The target was an SMI1/KNR4 family protein from Bacillales.

Target sequence: MSWSNYERALILLEQNKEECDFVGERSELLIDKAEKELGIKFSKMYRHFLNSFGAGNFGSQEIYGVLQDDFENSSVPDAIWYTLTERKETGLPDKFLII

Starting antibody Fv, with VH and VL each numbered sequentially: VH: EVQLVESGGGLVQPGGSLRLSCAASGFTFSKYAMNWVRQAPGKGLEWVGEIETKAKPSTTHYAESVKGRFTISRDDSKNSLYLQMNSLKTEDTAVYYCAREFFVDDILNGTLTNDGPWGQGTTVTVSS VL: DIVMTQTPLSLSVTPGQPASISCKSSQSVILLGLLTLLNWVLQKPGQSPQRLIYEGSNRFSGVPDRFSGSGSGTDFTLKISRVEAEDVGVYYCMQDLDLQTFGQGTKLEIK

The two are predicted to dock like this:
Amino acid sequence: MSWSNYERALILLEQNKEECDFVGERSELLIDKAEKELGIKFSKMYRHFLNSFGAGNFGSQEIYGVLQDDFENSSVPDAIWYTLTERKETGLPDKFLII
Amino acid sequence: EVQLVESGGGLVQPGGSLRLSCAASGFTFSKYAMNWVRQAPGKGLEWVGEIETKAKPSTTHYAESVKGRFTISRDDSKNSLYLQMNSLKTEDTAVYYCAREFFVDDILNGTLTNDGPWGQGTTVTVSS
Amino acid sequence: DIVMTQTPLSLSVTPGQPASISCKSSQSVILLGLLTLLNWVLQKPGQSPQRLIYEGSNRFSGVPDRFSGSGSGTDFTLKISRVEAEDVGVYYCMQDLDLQTFGQGTKLEIK
């Protein structure tokens, strides 16, 4: 994952703040819990996104992240909840994260 | 004008080592992530690896085919990118190009800066 | 690893006729639902590669407007509205979301 491509996404968000609706910062502890729940190590870029923005919307585009620590009873756009649901309902292999 | 010039190619026996260089000019080298891409004779393009900027932890990534054998480094004071190739195989025979990532410098202007061209390439031949 | 699959692998076109090249990725190449990290590259005979399209549909400076890119998610197309002799070469799609991977290439020739 190129960090410069991520920086470009951040610039897009900054230039269009009025279209952004994010839940806000997630703690390192919550992000670690999310990794353990899925058995997946998150990229540096995705951890930065979760830590800074959490999850939410850019205009009508949902951007999946982490809402709360009760992952099984969460909802859109919680990526942990969505990934766990897809594992259960479709047999999604455990190495995949849906975001 | 952006310029990238590869050098250091040559003939080497299997199991040998070779170090390639890429000299950069016409842009602020330290701001850009850099890539190596190769092309075996008569074949398509294959990404070899990348190195991120020194302003972030200098992180490298490699194609599986070269991981553990090749090492990318950079010297921002010399505007130079390097590829250290060890344990060379005949399958590593290729023209090696360096290339710049295209979006580090003008992100805040809202207009994408056009990348410069790729370098001309340097030829590595691994043969007994 | 994201596998990029191009079709056709070879294309022979009469000058002035359109050409279309398909690129399919094994998984989505969209970063955070925001940026499509799909590029098109041309290598003319005897030359170094040159960039044509970034983010699926945006032309690099100096690329003629007869080149257009389209698609989303996993299915992408490069179109040349009227092929000219100078368009001969090998066209590659390349994703930059997870490492970088190139398609196999599509060789464009003039009939």
């Amino acid at each position: 994952m190129s960090w410069s491509n991520y920086e470009r996404a951040l610039i897009l968000l900054e230039q269009n703040k009025e279209e952004c609706d994010f839940v806000g910062e997630r703690s390192e502890l919550l992000i670690d819990k999310a990794e353990k729940e899925l058995g997946i190590k998150f990229s540096k870029m995705y951890r930065h996104f979760l830590n800074s923005f959490g999850a939410g919307n850019f205009g009508s585009q949902e951007i999946y992240g982490v809402l709360q620590d009760d992952f099984e009873n969460s909802s859109v756009p919680d990526a942990i909840w969505y990934t766990l649901t897809e594992r259960k309902e479709t047999g999604l292999p455990d190495k995949f994260l849906i975001i | 004008e952006v310029q990238l010039v590869e050098s250091g190619g040559g003939l080497v026996q299997p199991g040998g080592s070779l170090r390639l260089s890429c000299a950069a000019s016409g842009f602020t080298f330290s701001k850009y992530a850099m890539n190596w891409v190769r092309q075996a004779p008569g074949k398509g393009l294959e990404w070899v690896g990348e190195i991120e900027t020194k302003a972030k932890p200098s992180t490298t990534h490699y194609a599986e085919s070269v991981k553990g054998r090749f090492t990318i480094s950079r010297d921002d004071s010399k505007n130079s990118l390097y590829l250290q190739m060890n344990s060379l195989k005949t399958e590593d025979t290729a023209v090696y190009y360096c290339a710049r990532e295209f979006f580090v410098d003008d992100i805040l202007n809202g207009t994408l800066t056009n990348d410069g061209p790729w370098g001309q390439g340097t030829t590595v031949t691994v043969s007994s | 690893d994201i596998v990029m699959t191009q079709t056709p692998l070879s294309l022979s076109v009469t000058p002035g006729q359109p050409a279309s090249i398909s690129c399919k990725s094994s998984q989505s190449v969209i970063l955070l639902g925001l940026l499509t990290l799909l590029n098109w590259v041309l290598q003319k005979p005897g030359q170094s590669p040159q960039r044509l399209i970034y983010e699926g549909s945006n032309r690099f400076s100096g690329v003629p407007d007869r080149f257009s890119g389209s698609g989303s998610g996993t299915d992408f197309t490069l179109k040349i509205s009227r092929v000219e002799a100078e368009d001969v070469g090998v066209y590659y799609c390349m994703q930059d979301l997870d490492l970088q991977t190139f398609g196999q290439g599509t060789k464009l020739e003039i009939k």

Every structure and every effect on binding described here was computed by a predictive model, not measured.

## Variant 1: VH 108 and VL 55

Changing VH leucine 108 to tyrosine and VL glutamate 55 to leucine was predicted to impair binding. In the parent, here the starting design, VH Leu108 lay against target Ile11, and VL Glu55 formed a salt bridge with target Arg8. The model could not place the variant reliably, so its contacts were unknown. Leucine cannot pair with arginine's charge, which suggested one cause, although the larger tyrosine may also have contributed.

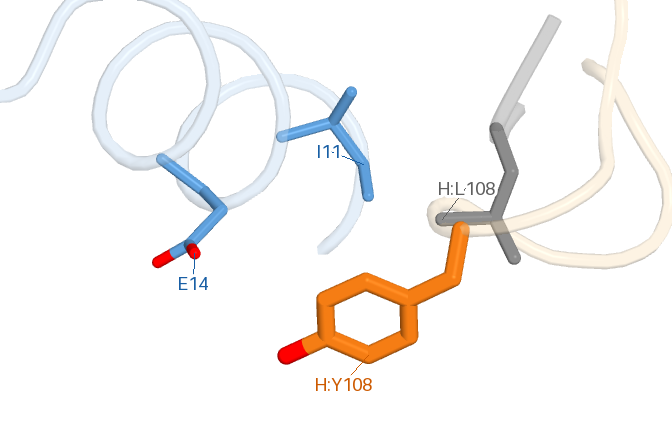
VH leucine 108 to tyrosine, laid onto the parent's pose near target Ile11 and Glu14, with the old side chain gray, the new one orange and target residues blue. Dashes in these pictures mark polar contacts in a single prediction; some don't hold up in repeat predictions, and the text doesn't count them.

## Variant 2: VL 34 and VL 37

With VL leucine 34 changed to phenylalanine and VL leucine 37 to histidine, the design ranked far lower. VL Leu34 had occupied a hydrophobic patch formed by target Leu12, Leu13, Phe58 and Ile63, while VL Leu37 had rested on target Asn5. With both rings in CDR-L1, no dependable pose emerged, and neither substitution could be blamed alone. The starting design remained the parent.

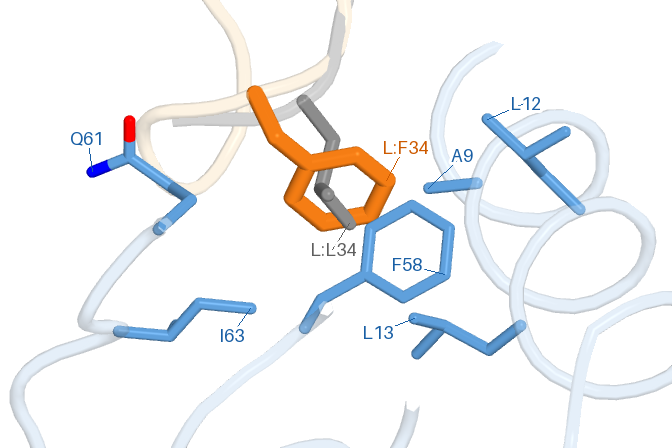
VL leucine 34 to phenylalanine, with target Leu12, Leu13, Phe58 and Ile63.

## Variant 3: VH 56 and VL 32

The substitutions VH lysine 56 to histidine and VL leucine 32 to phenylalanine were together favored by the calculation. VH His56 stayed against target Trp3 and replaced the lysine's salt bridge to target Glu7 with a hydrogen bond. VL Phe32 kept the leucine's contacts with target Tyr6 and Ile63 and also reached Ala9, Leu13 and Phe49, suggesting that the ring filled a hydrophobic hollow more completely.

Elsewhere, VH Glu52 gained packing against target Trp3 and a hydrogen bond to its backbone, and VL Leu35 reached target Leu12. VL Leu31 parted from target Asn5, and VL Leu34 from target Ile63. The credit could not be divided, and both substitutions passed into the new parent.

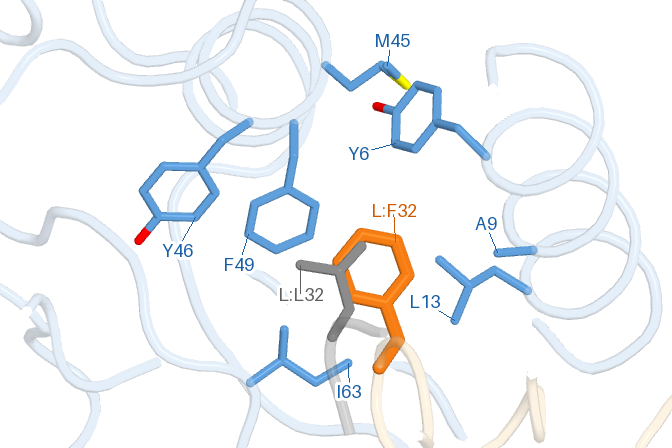
VL leucine 32 to phenylalanine among target Tyr6, Ala9, Leu13, Phe49 and Ile63.

## Variant 4: VH 56 and VL 34

Returning VH histidine 56 to lysine while changing VL leucine 34 to phenylalanine left predicted binding about the same. The lysine made no stable contact, giving up the histidine's hold on target Trp3 and Glu7. VL Phe34 added target Ala9 and Ile63 to the leucine's contacts, although VL Leu35 lost target Leu12. Gains and losses may have cancelled, or both may have been small. The parent was kept.

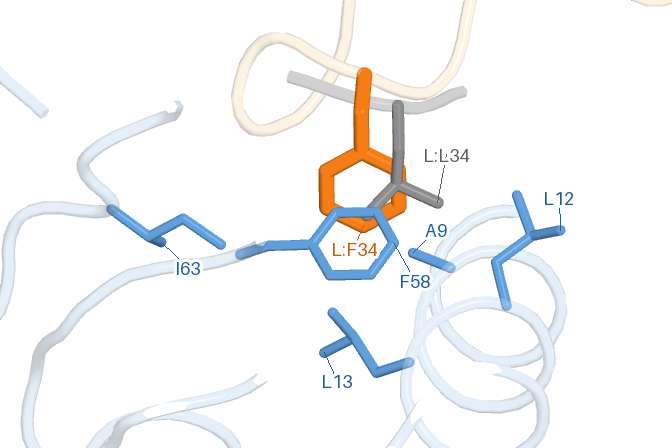
VL leucine 34 to phenylalanine beside target Ala9, Leu12, Leu13, Phe58 and Ile63.

## Variant 5: VL 32 and VL 97

Changing VL phenylalanine 32 to methionine and VL leucine 97 to isoleucine made the antibody less likely to bind, by the model. VL Met32 still met target Tyr6, Leu13 and Phe49, but not Ala9 or Ile63. In CDR-L3, the main-chain hydrogen bond between VL Leu97 and target Met1 gave way to a glancing contact. Either the loss of the broad ring or the loss of that bond could have explained the drop.

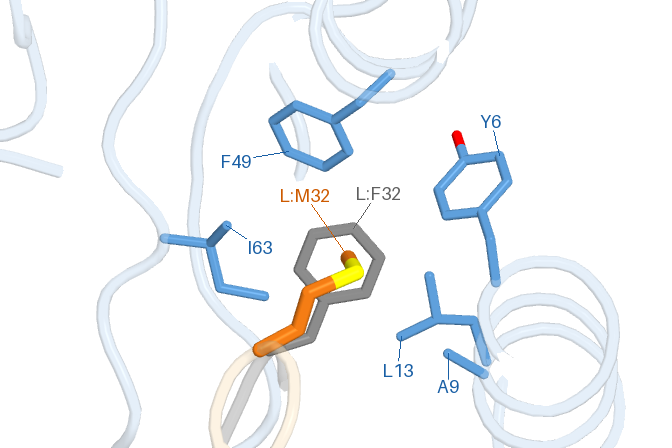
VL phenylalanine 32 to methionine, with target Tyr6, Ala9, Leu13, Phe49 and Ile63.

## Variant 6: VH 57 and VH 103

Together, VH proline 57 to aspartate and VH phenylalanine 103 to asparagine were predicted to improve binding. Neither original residue had engaged the target consistently. VH Asp57, in CDR-H2, now formed a salt bridge with target Lys44, while VH Asn103, in CDR-H3, only grazed target Ser4. The new charge pair was the most visible explanation, but it was not tested alone. Both substitutions were carried forward.

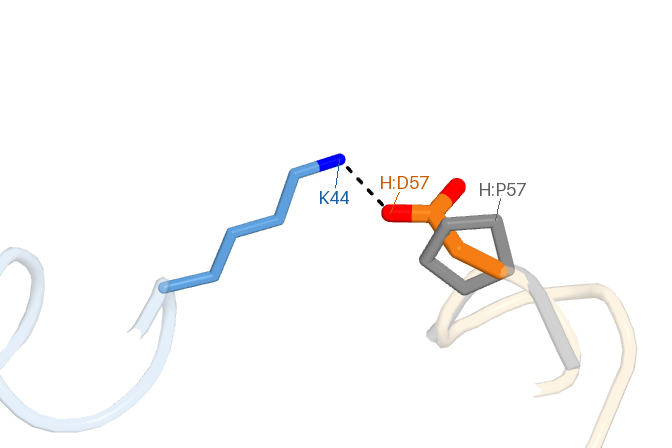
VH proline 57 to aspartate near target Lys44, with the old binder laid onto the new pose.

## Variant 7: VL 33

The substitution VL glycine 33 to tyrosine ranked about level with the parent. The glycine had only brushed target Phe58 and Gln61. The tyrosine lay against target Gln61 and Ile63 and hydrogen-bonded to the backbone of target Glu62. Why these added contacts brought no advantage was unclear, and the glycine stayed.

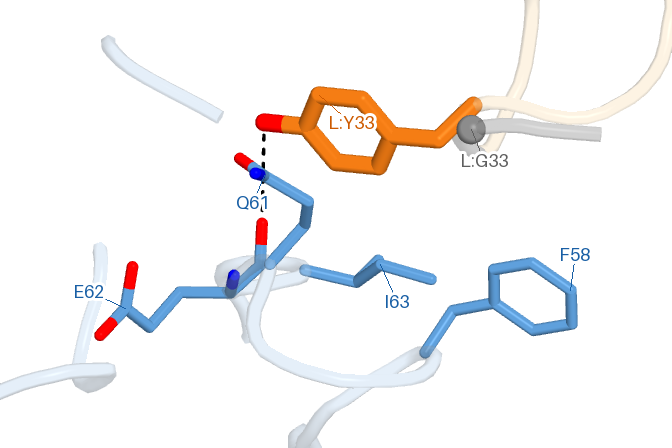
VL glycine 33 to tyrosine beside target Phe58, Gln61, Glu62 and Ile63.

## Variant 8: VH 101 and VL 35

The pairing of VH glutamate 101 to aspartate with VL leucine 35 to isoleucine was disfavored by the calculation. VH Glu101 had hydrogen-bonded to target Ser2, whereas the aspartate, one methylene shorter, merely skimmed Ser2 and Ser4. VL Ile35 retained the leucine's contacts with target Arg8, Ala9 and Leu12, but VL Phe32 lost target Leu13. Shorter reach at one site or altered branching at the other may have been responsible, conservative as both changes were.

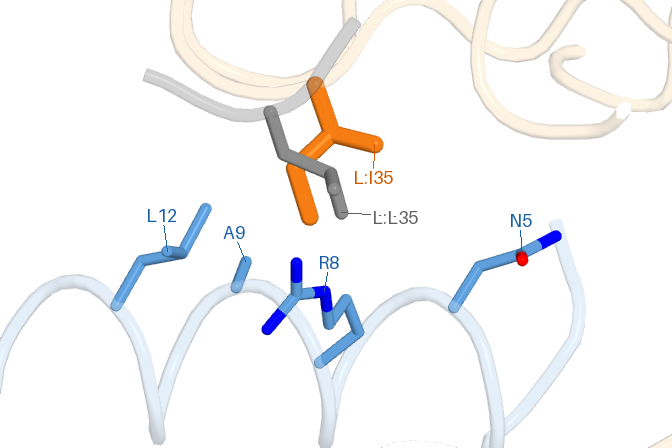
VL leucine 35 to isoleucine, with target Asn5, Arg8, Ala9 and Leu12.

## Variant 9: VL 55

On its own, VL glutamate 55 to tryptophan was predicted to impair binding. This CDR-L2 residue still leaned on target Arg8 and gained a hydrogen bond to target Asn5, but the salt bridge was gone. Some new packing appeared nearby, while backbone hydrogen bonds were lost between VH Glu52 and target Trp3 and between VL Asp96 and target Asn5. A bulky neutral ring was apparently a poor substitute for a carboxylate facing arginine.

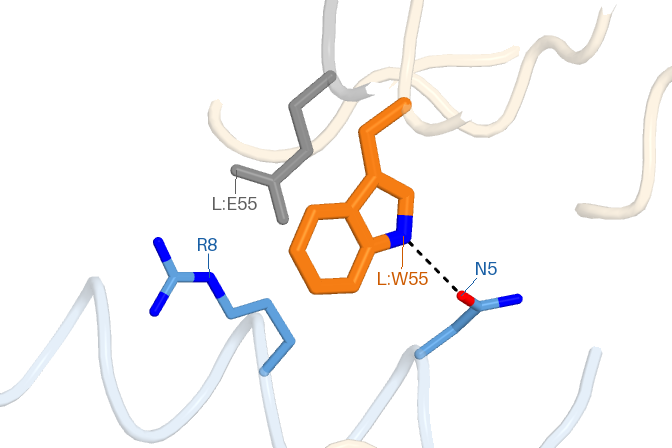
VL glutamate 55 to tryptophan near target Asn5 and Arg8.

## Variant 10: VL 35

Changing VL leucine 35 to phenylalanine made the design far less likely to bind, by the model. The ring touched the same target residues as the leucine: Arg8, Ala9 and Leu12. The losses fell on its neighbors, as VL Leu31 left target Ala9, VL Phe32 left target Leu13, and VL Leu34 exchanged target Leu12 for Gln61. The ring probably fitted poorly against the target helix and disturbed the rest of CDR-L1.

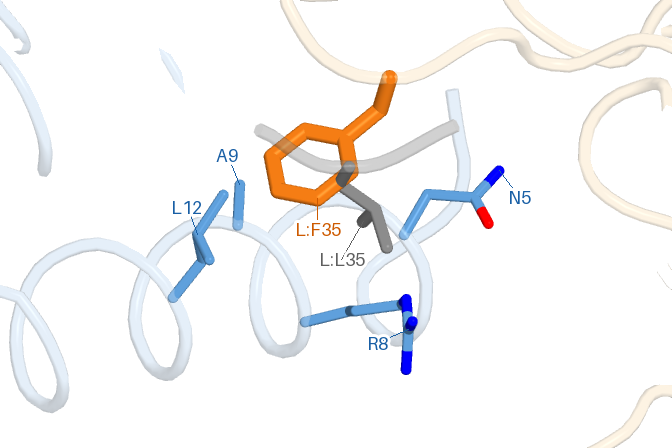
VL leucine 35 to phenylalanine beside target Asn5, Arg8, Ala9 and Leu12.

## Variant 11: VH 52 and VL 33

The variant combining VH glutamate 52 to phenylalanine with VL glycine 33 to methionine ranked lower. VH Phe52 lay against target Ser2, Trp3 and Met45 but could not supply the glutamate's hydrogen bond to the Trp3 backbone. VL Met33 met target Gln61, and VL Asp96 lost its backbone hydrogen bond with target Asn5. Extra packing seemed not to repay the lost polar bonds, though neither substitution was isolated.

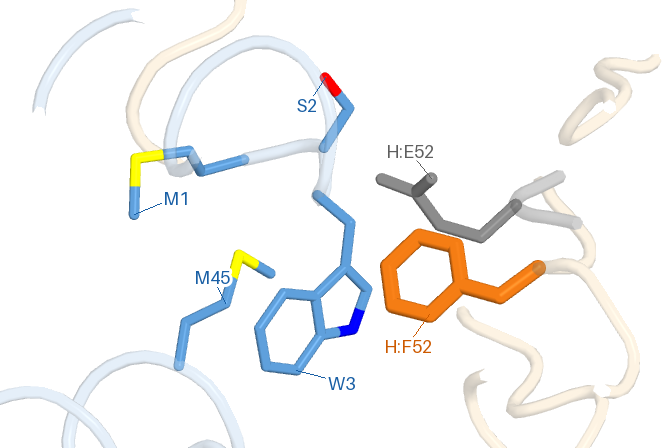
VH glutamate 52 to phenylalanine, with target Met1, Ser2, Trp3 and Met45.

## Variant 12: VL 99

The calculation was essentially indifferent to VL leucine 99 to proline. The leucine had made only marginal contact with target Met1, and the proline made no lasting contact. VL Glu55 also lost its packing against target Arg8 while keeping the salt bridge. This CDR-L3 position appeared peripheral, and the parent stood.

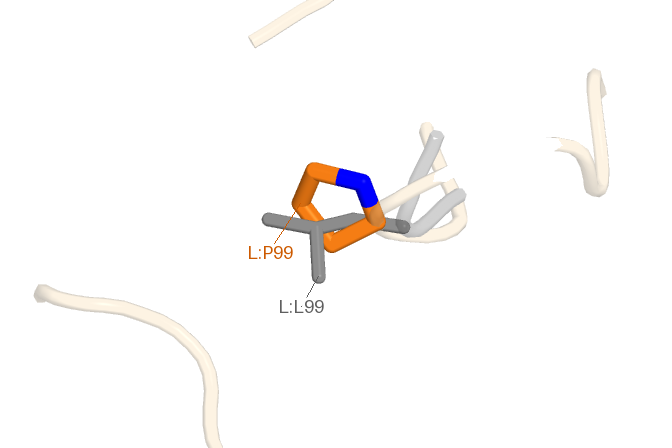
VL leucine 99 to proline, with no target residue close enough to be drawn.

## Variant 13: VL 34

Shortening VL leucine 34 to valine was predicted to improve binding. The valine retained target Leu12, Leu13 and Phe58 and added Ala9. VL Leu35 gained target Asn5, while VL Glu55 lost packing against target Arg8 but remained paired with its charge. A compact hydrophobic side chain may have let the loop settle more comfortably against the helix. This variant became the parent.

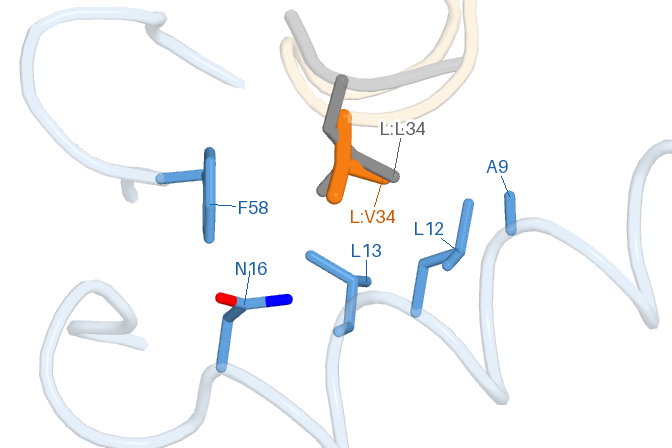
VL leucine 34 to valine among target Ala9, Leu12, Leu13, Asn16 and Phe58.

## Variant 14: VH 102 and VL 55

Combining VH phenylalanine 102 to tyrosine with VL glutamate 55 to leucine was strongly disfavored by the calculation. Either ring at VH 102 only grazed target Ser4, with the tyrosine also brushing Asn5. VL Leu55 lost the salt bridge to target Arg8 and found no stable partner. VH Ile107 also left that arginine, and hydrogen bonds from VH His56 to target Glu7 and from VL Asp96 to target Asn5 (the backbone one) disappeared. The missing charge was the likelier cause, since every variant lacking VL Glu55 had ranked lower, but the tyrosine could not be excluded.

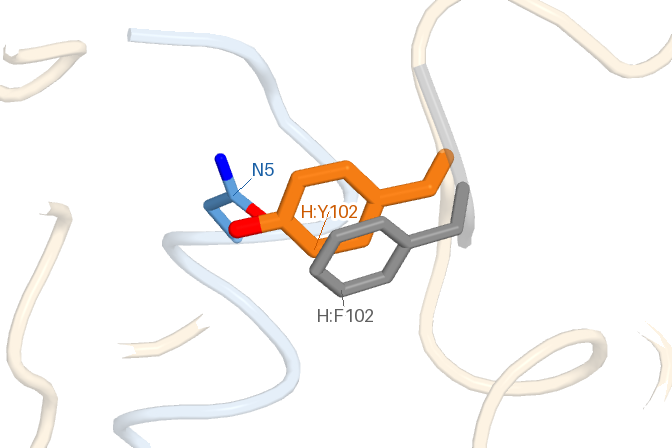
VH phenylalanine 102 to tyrosine near target Asn5.

## Variant 15: VH 116

Changing VH glycine 116 to alanine had no clear effect on predicted binding. Neither residue held any steady contact with the target. VH Glu101 lost its hydrogen bond to target Ser2, which suggested that this bond was dispensable. The alanine was not retained.

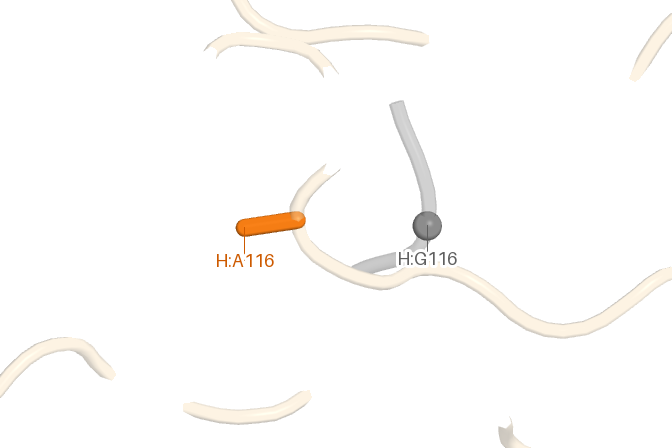
VH glycine 116 to alanine, with no target residue near enough to show.

## Variant 16: VL 33 and VL 35

With VL glycine 33 changed to tyrosine and VL leucine 35 to phenylalanine, the design ranked far lower than the parent. VL Tyr33 covered target Phe58, Gln61 and Ile63 and again bonded to the Glu62 backbone. VL Phe35 kept the leucine's partners, but VL Val34 lost target Ala9. Taken singly in the previous parent, the tyrosine had been neutral and the phenylalanine strongly disfavored, so the ring at VL 35 was the probable cause.

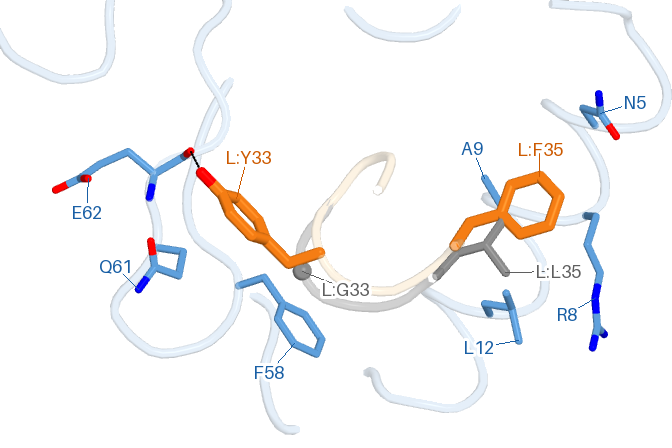
VL leucine 35 to phenylalanine and VL glycine 33 to tyrosine, with target Arg8, Ala9, Leu12, Phe58, Gln61 and Glu62.

## Variant 17: VL 34

The substitution VL valine 34 to serine left the antibody less likely to bind, by the model. The serine still touched target Leu12 and Phe58 but lost Ala9 and Leu13. A small polar side chain presumably covered this nonpolar patch less well than valine, which was kept.

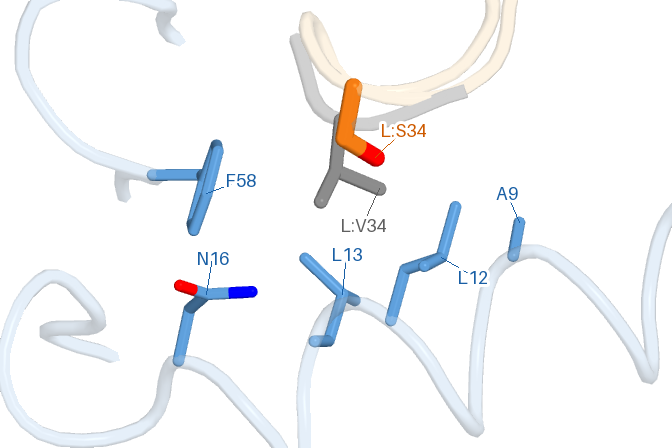
VL valine 34 to serine beside target Ala9, Leu12, Leu13, Asn16 and Phe58.

## What the predictions favored

Variant 13 was the best design overall, carrying VH His56, Asp57 and Asn103 together with VL Phe32 and Val34. It ranked far higher than the start, and its interface was predicted with moderate confidence.

Final sequence: VH: EVQLVESGGGLVQPGGSLRLSCAASGFTFSKYAMNWVRQAPGKGLEWVGEIETKAHDSTTHYAESVKGRFTISRDDSKNSLYLQMNSLKTEDTAVYYCAREFNVDDILNGTLTNDGPWGQGTTVTVSS VL: DIVMTQTPLSLSVTPGQPASISCKSSQSVILFGVLTLLNWVLQKPGQSPQRLIYEGSNRFSGVPDRFSGSGSGTDFTLKISRVEAEDVGVYYCMQDLDLQTFGQGTKLEIK

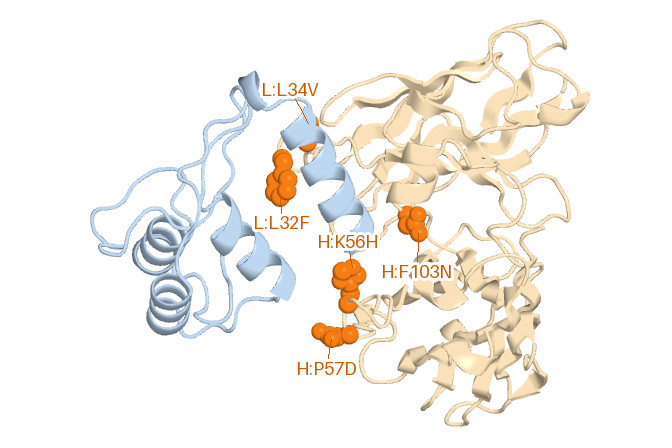
The whole final complex, with the target pale blue, the binder pale orange and the side chains that differ from the start as orange spheres.

The predictions favored a closely fitted hydrophobic CDR-L1 over the target's helical face from Asn5 to Leu13 and the adjoining Phe49, Phe58 and Ile63. The preferred side chains were an aromatic ring at VL 32, a compact nonpolar valine at VL 34 and leucine at VL 35.

Around this core, they favored complementary polar groups, most clearly VL Glu55 opposite target Arg8. The best design also set VH Asp57 against target Lys44, VH His56 against target Trp3 and Glu7, VH Glu52 against the target Trp3 backbone, and VL Asp96 against target Asn5, although none of these was tested singly.

Added bulk at VL 33 and changes at VL 99 or VH 116 offered no predicted gain. The changes to avoid, by the model, were phenylalanine at VL 35, serine at VL 34, loss of the negative charge at VL 55 and, less certainly, trading the hydrogen bond at VH 52 for hydrophobic bulk.